Scientist: The site on this PqqD family protein from Bacteriovoracales sets nonpolar helix side chains beside polar residues and exposed backbone. How can an antibody Fv cover the former while satisfying the latter's hydrogen bonds?

The target is: MANEGSHLGGNMLTKVGKLKTAEENGPIILENAEGKNYEVNSVIAFVWGKLDGATTDDKISEELSTIAQIENKEAQNVVTEAIKALQDVELVEAQA

The starting design is: VH: QVQLVQSGAEVKKPGASVKVSCKASGYTFTSNSLHWVRQAPGQGLEWIGKIYPGSGETHFNQKFEDRATLTVDRSTSTVYMELSSLRSEDTAVYYCAKLSFSSRNYWGQGTTVTVSS VL: DIQMTQSPSSLSASVGDRVTITCRTSGNIILGFAWYQQKPGKAPKLLIYNTYNLEDAVPSRFSGSGSGTDYTLTISSLQPEDFATYYCQHQDLYTVTFGGGTKVEIK

Colleague: Every binding effect here comes from structure prediction, not from laboratory measurement. Numbering is sequential along each chain; HC and LC mark the antibody's heavy and light chains, and unmarked residues are the target's. Initially, the first and third LC CDR loops gather around Asn41 and Ser42, while HC Phe101 rests on Ala68 and Ile70. Each mutant is built on the best design so far, the incumbent, and compared with it.

Scientist: What do LC I29G and I30Q do together?

Colleague: Predicted affinity decreases sharply, and no reliable pose emerges. In this first LC loop, Ile29 lies against Asn41, while LC Ile30 covers Ile44, Val78, Glu81 and Ala82. Glycine removes a side chain and glutamine puts a polar amide over a largely nonpolar patch, so either could be responsible.

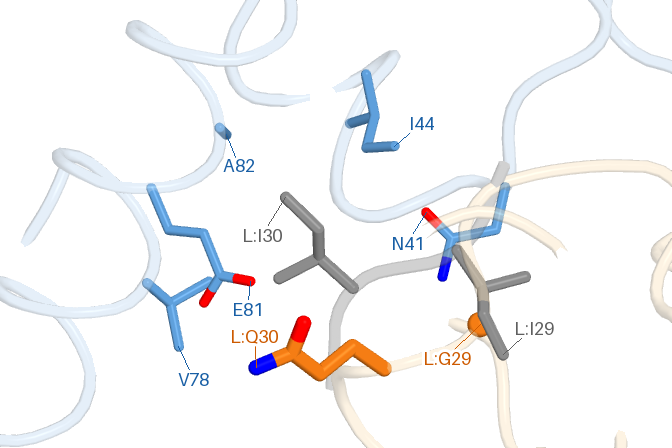
LC I29G and I30Q overlaid on the earlier pose near Asn41, Ile44 and Val78, with old side chains gray, new ones orange and target residues blue. Here and below, any dashes link polar atoms that lie close in one sampled model; the discussion ignores those that don't recur across predictions.

Scientist: And LC D92T, in the third loop?

Colleague: It is strongly disfavored by the calculation. LC Asp92 contacts Asn41 and hydrogen-bonds to Ser42's backbone and side chain; with threonine, the binding pose becomes uncertain. A hydroxyl on a branched side chain probably cannot reproduce the carboxylate's geometry.

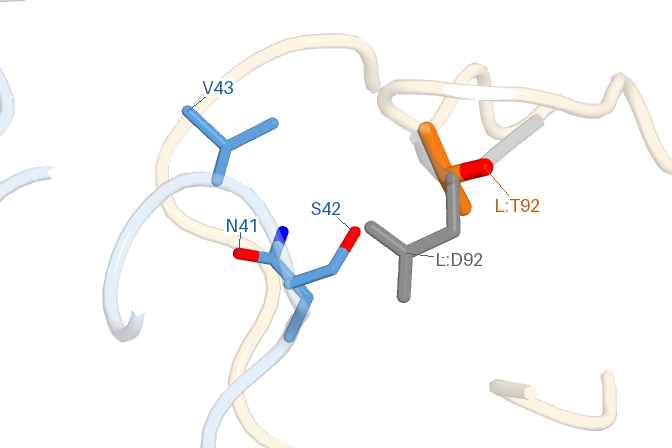
LC D92T beside Asn41, Ser42 and Val43.

Scientist: What about HC S33D with LC Y94W?

Colleague: Predicted affinity is higher, making this the incumbent. LC Tyr94 only grazes Ile67, whereas tryptophan packs against Ser42. HC position 33 stays at the margin of Gln69, and HC Ser31 loses its backbone bond to that residue. The larger ring plausibly helps, but neither replacement is tested alone.

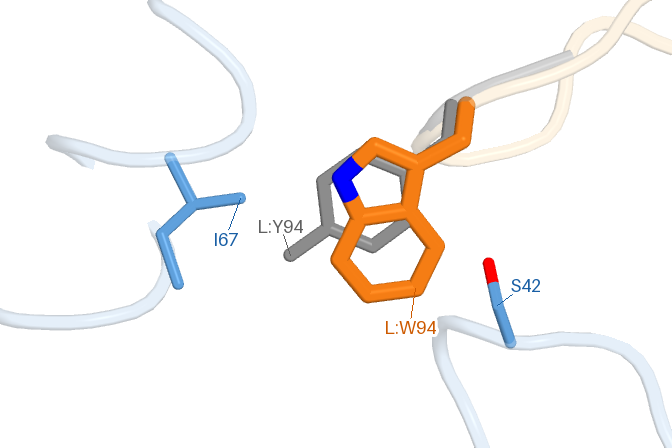
LC Y94W near Ser42 and Ile67.

Scientist: How do HC Y52L and LC I29V fare?

Colleague: Predicted affinity is much lower, with no dependable pose. HC Tyr52, in the second HC loop, only brushes Gln69, while LC Ile29 sits against Asn41. Valine could leave a gap there, though the HC replacement may also contribute.

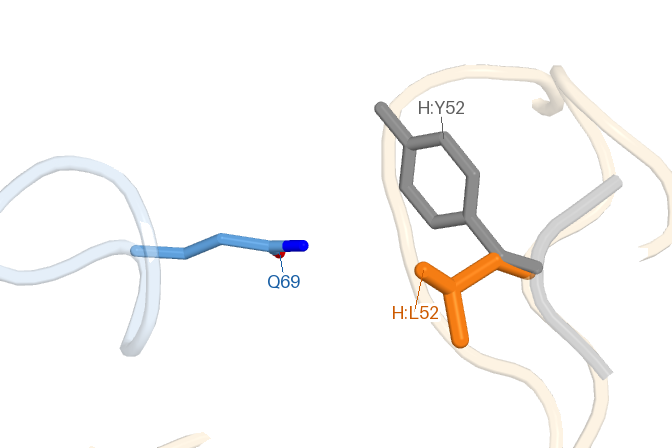
HC Y52L near Gln69, superimposed on the earlier pose.

Scientist: What happens with LC L93D?

Colleague: The calculation strongly disfavors it. LC Leu93 packs against Ser42, Val43, Ile67 and Ala68. Aspartate hydrogen-bonds to Ser42 and touches Asn41, but in a different pose that abandons the nonpolar contacts. Polar bonds apparently cannot make up for them.

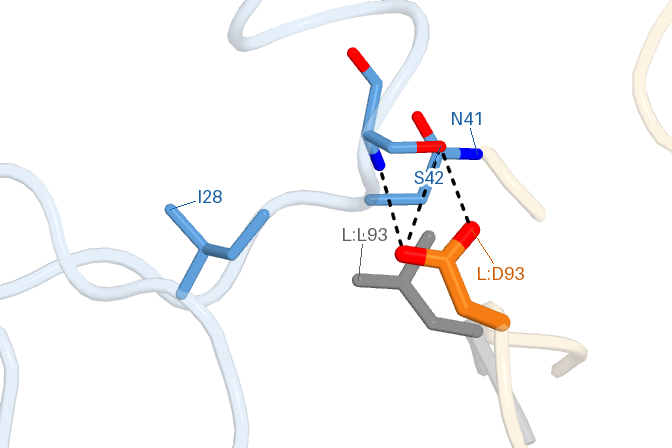
LC L93D with target Ile28, Asn41 and Ser42, the old binder overlaid on the new pose.

Scientist: Suppose we combine LC N28H and L31W?

Colleague: Predicted affinity decreases steeply, and the model cannot place the antibody confidently. LC Asn28 pairs its backbone with those of Glu39 and Asn41, and LC Leu31 contacts Val43 and Val78. Tryptophan might crowd those valines, or histidine might disturb the pairing.

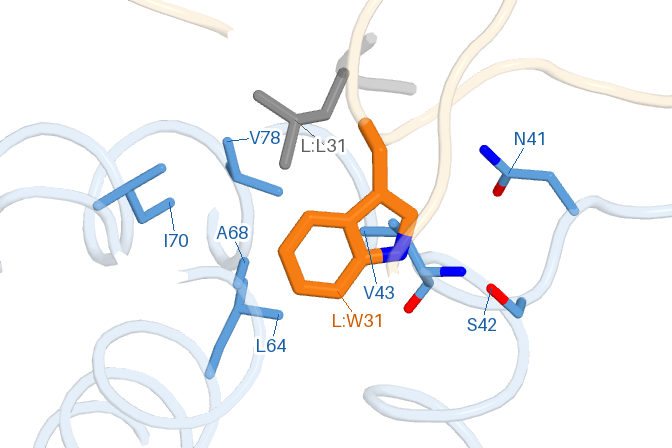
LC L31W laid onto the earlier pose, near Val43, Leu64, Ile70 and Val78.

Scientist: And LC N28L alone?

Colleague: This mutant is favored by the calculation and becomes the incumbent. Leucine keeps the backbone bonds to Glu39 and Asn41 and adds packing against Val40, although LC Asp1 loses its backbone bond to Asn25. Since the pairing uses only main-chain atoms, the side chain seems free to cover nonpolar surface.

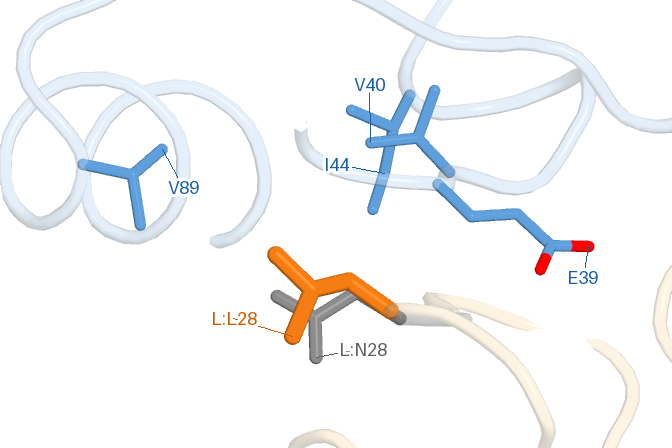
LC N28L among Glu39, Val40, Ile44 and Val89.

Scientist: What does HC D33N do, in the first HC loop?

Colleague: Predicted affinity is essentially unchanged, so aspartate stays. Asparagine turns a glancing contact into a hydrogen bond with Gln69's backbone. HC Ser55 and Glu57 also bond to Gln69, and HC Phe101's backbone to Glu74. However, HC Phe101 leaves Ala68, and LC Ile30 and Leu93 lose their backbone bonds to Asn41 and Ser42. The gains and losses appear to cancel.

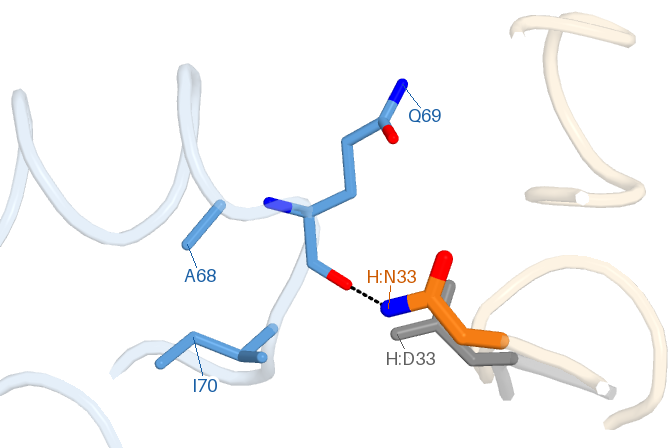
HC D33N near Ala68, Gln69 and Ile70, with the old binder superimposed on the new pose.

Scientist: How about LC I29K?

Colleague: Predicted affinity is far lower. Isoleucine's packing against Asn41 gives way to no trustworthy pose at all. A long, charged side chain probably fits badly where a compact hydrophobe supports the loop, and here no second replacement clouds the result.

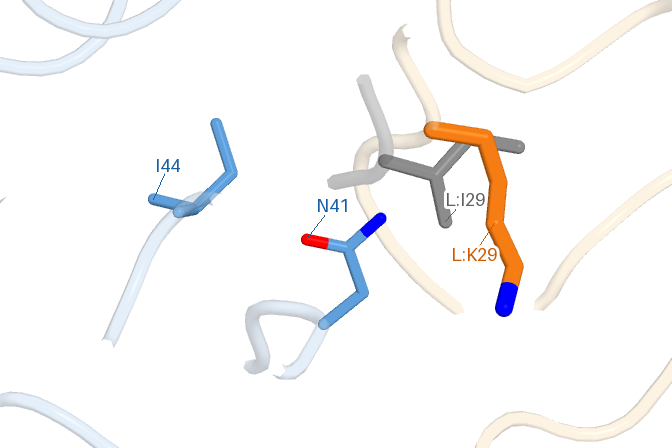
LC I29K beside Asn41 and Ile44.

Scientist: What comes of LC G27F with L93N?

Colleague: The pair is heavily disfavored by the calculation, and its pose is unresolved. LC Gly27 scarcely reaches Glu39, and phenylalanine adds considerable bulk there. Asparagine, like aspartate earlier, puts a polar group where LC Leu93 meets Val43, Ile67 and Ala68. Either could account for the loss.

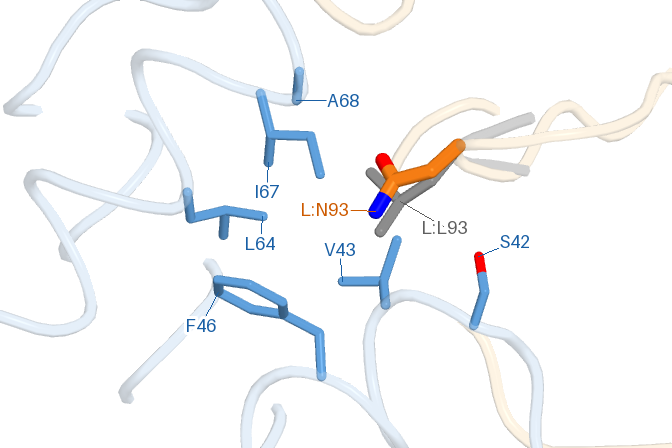
LC L93N overlaid on the earlier pose, near Ser42, Val43, Phe46, Ile67 and Ala68.

Scientist: And HC F101W with LC L31N?

Colleague: Predicted affinity holds about level, and the incumbent stands. In the third HC loop, tryptophan keeps phenylalanine's contacts with Ala68 and Ile70 and reaches Val43. LC Asn31 keeps leucine's contact with Val78 but gives up Val43, and LC Ile30 loses its backbone bond to Asn41. One chain may be covering surface that the other vacates.

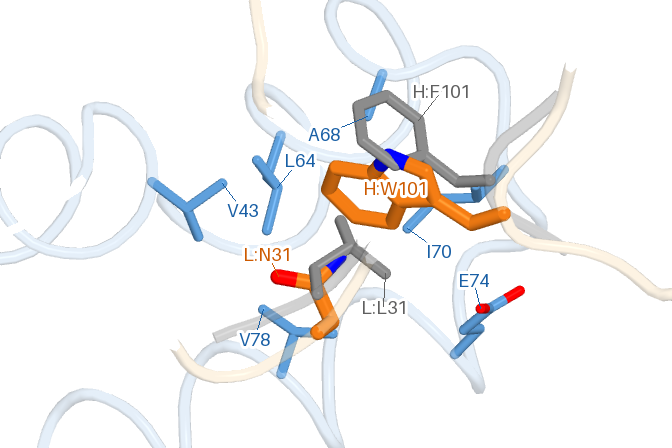
HC F101W and LC L31N around Val43, Ala68, Ile70 and Val78.

Scientist: What about HC Y52N together with LC I30V?

Colleague: Predicted affinity increases, and both replacements enter the incumbent. HC Tyr52, which by now packs against Gln69, gives way to an asparagine with no stable target contact. LC Val30 keeps the backbone bond to Asn41 and the packing on Ile44, Glu81 and Ala82, and regains Val78, a contact isoleucine had lost along the way. The smaller hydrophobe may seat better, though the credit cannot be divided.

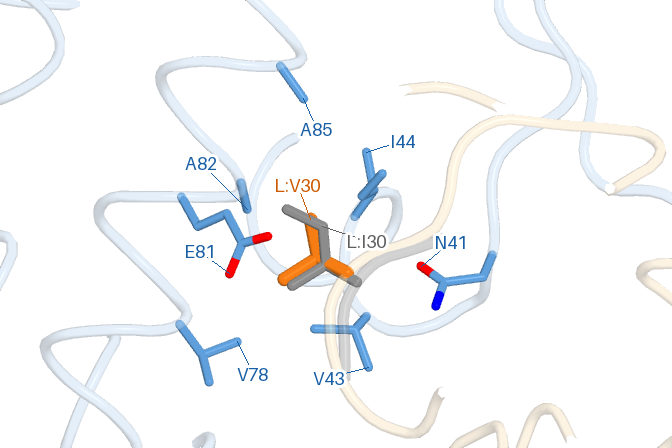
LC I30V among Asn41, Ile44, Val78, Glu81 and Ala82.

Scientist: How does LC G27K fare?

Colleague: It brings a large decrease in predicted affinity. Where glycine skims Glu39, lysine packs against Glu39, Val40 and Asn41. HC Asn52 gains a bond to Gln69, and LC Asp92 one to Val43's backbone. But LC Asp1 loses its backbone bond to Gly26, and LC Ile2 leaves Glu39 and Asn41. A side chain here seems to displace the LC amino terminus, which could also apply to phenylalanine.

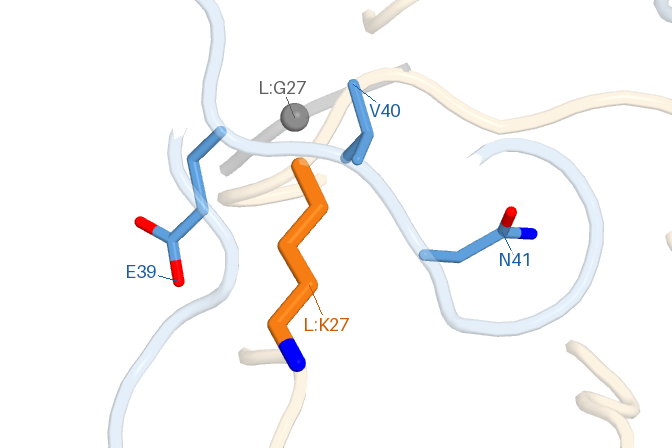
LC G27K beside Glu39, Val40 and Asn41.

Scientist: And HC F101K with LC N50T?

Colleague: The calculation has no clear preference, so neither is kept. Lysine retains Ala68 but loses Ile70, while position 50, in the second LC loop, remains barely in reach of Glu74. New contacts may compensate: LC Leu31 meets Ile70, HC Ser102 meets Glu74, and HC Asp33 hydrogen-bonds to Gln69.

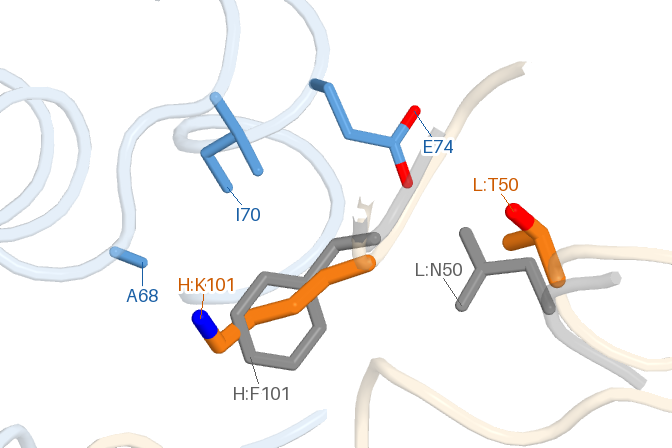
HC F101K and LC N50T near Ala68, Ile70 and Glu74.

Scientist: What do HC N32Y and LC L28N give?

Colleague: Predicted affinity is lower. HC position 32, in the first loop, hardly contacts Gln69 either way. LC Asn28 preserves the backbone pairing but loses leucine's packing on Val40 and, in this incumbent, Val89. LC Val30 also loses Ala82, while LC Leu93 gains Phe46. This fits the earlier preference for leucine at LC position 28, though the tyrosine may contribute.

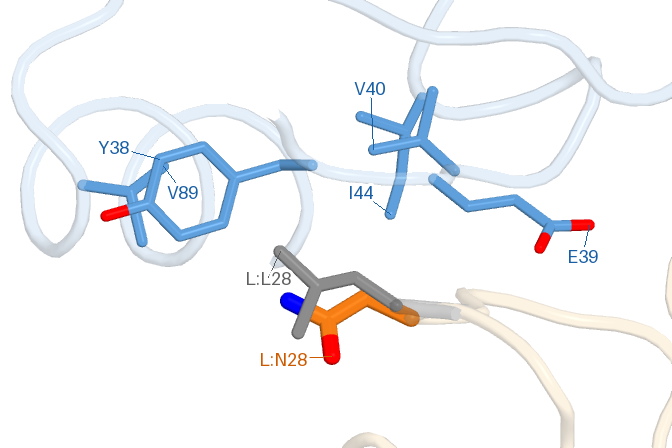
LC L28N near Glu39, Val40, Ile44 and Val89.

Scientist: Which design is best overall?

Colleague: The incumbent carrying HC S33D and Y52N with LC N28L, I30V and Y94W. Its predicted affinity is much higher than the starting design's, and its interface is confidently modelled, with LC Trp94 now against Ile67.

Its sequences are: VH: QVQLVQSGAEVKKPGASVKVSCKASGYTFTSNDLHWVRQAPGQGLEWIGKINPGSGETHFNQKFEDRATLTVDRSTSTVYMELSSLRSEDTAVYYCAKLSFSSRNYWGQGTTVTVSS VL: DIQMTQSPSSLSASVGDRVTITCRTSGLIVLGFAWYQQKPGKAPKLLIYNTYNLEDAVPSRFSGSGSGTDYTLTISSLQPEDFATYYCQHQDLWTVTFGGGTKVEIK

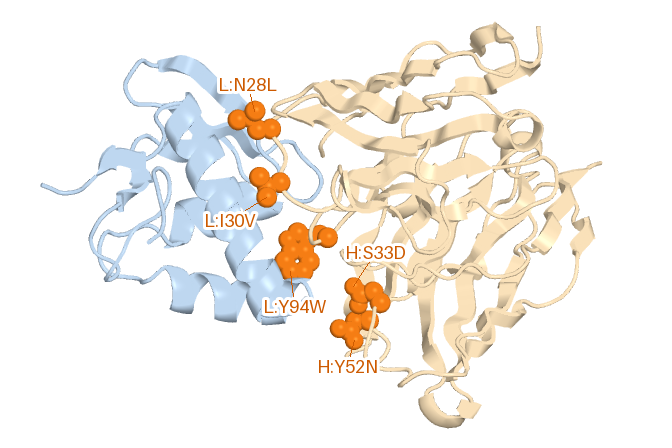
The final complex, with the target pale blue, the antibody pale orange and side chains that differ from the start as orange spheres.

Scientist: So what does this target want from a binder?

Colleague: The predictions favor a polar core flanked by hydrophobic packing, mostly from the LC. The backbone at LC position 28 pairs with Glu39 and Asn41, LC His90 bonds to Asn41, and the LC Asp92 carboxylate holds Ser42. Around them, the calculation prefers LC Leu28 over Val40 and Val89, LC Ile29 against Asn41, a small branched hydrophobe at LC position 30 over Ile44 and Val78, and LC Leu93 against Val43 and Ile67. Tryptophan at LC position 94 appears compatible, and HC position 101 tolerates variety, at least in the pairs tried.

The predictions argue against bulk at LC Gly27, charge at LC positions 29 and 93, and threonine at LC position 92. Extra hydrogen bonds around Gln69 bring no predicted gain when the LC contacts loosen in exchange.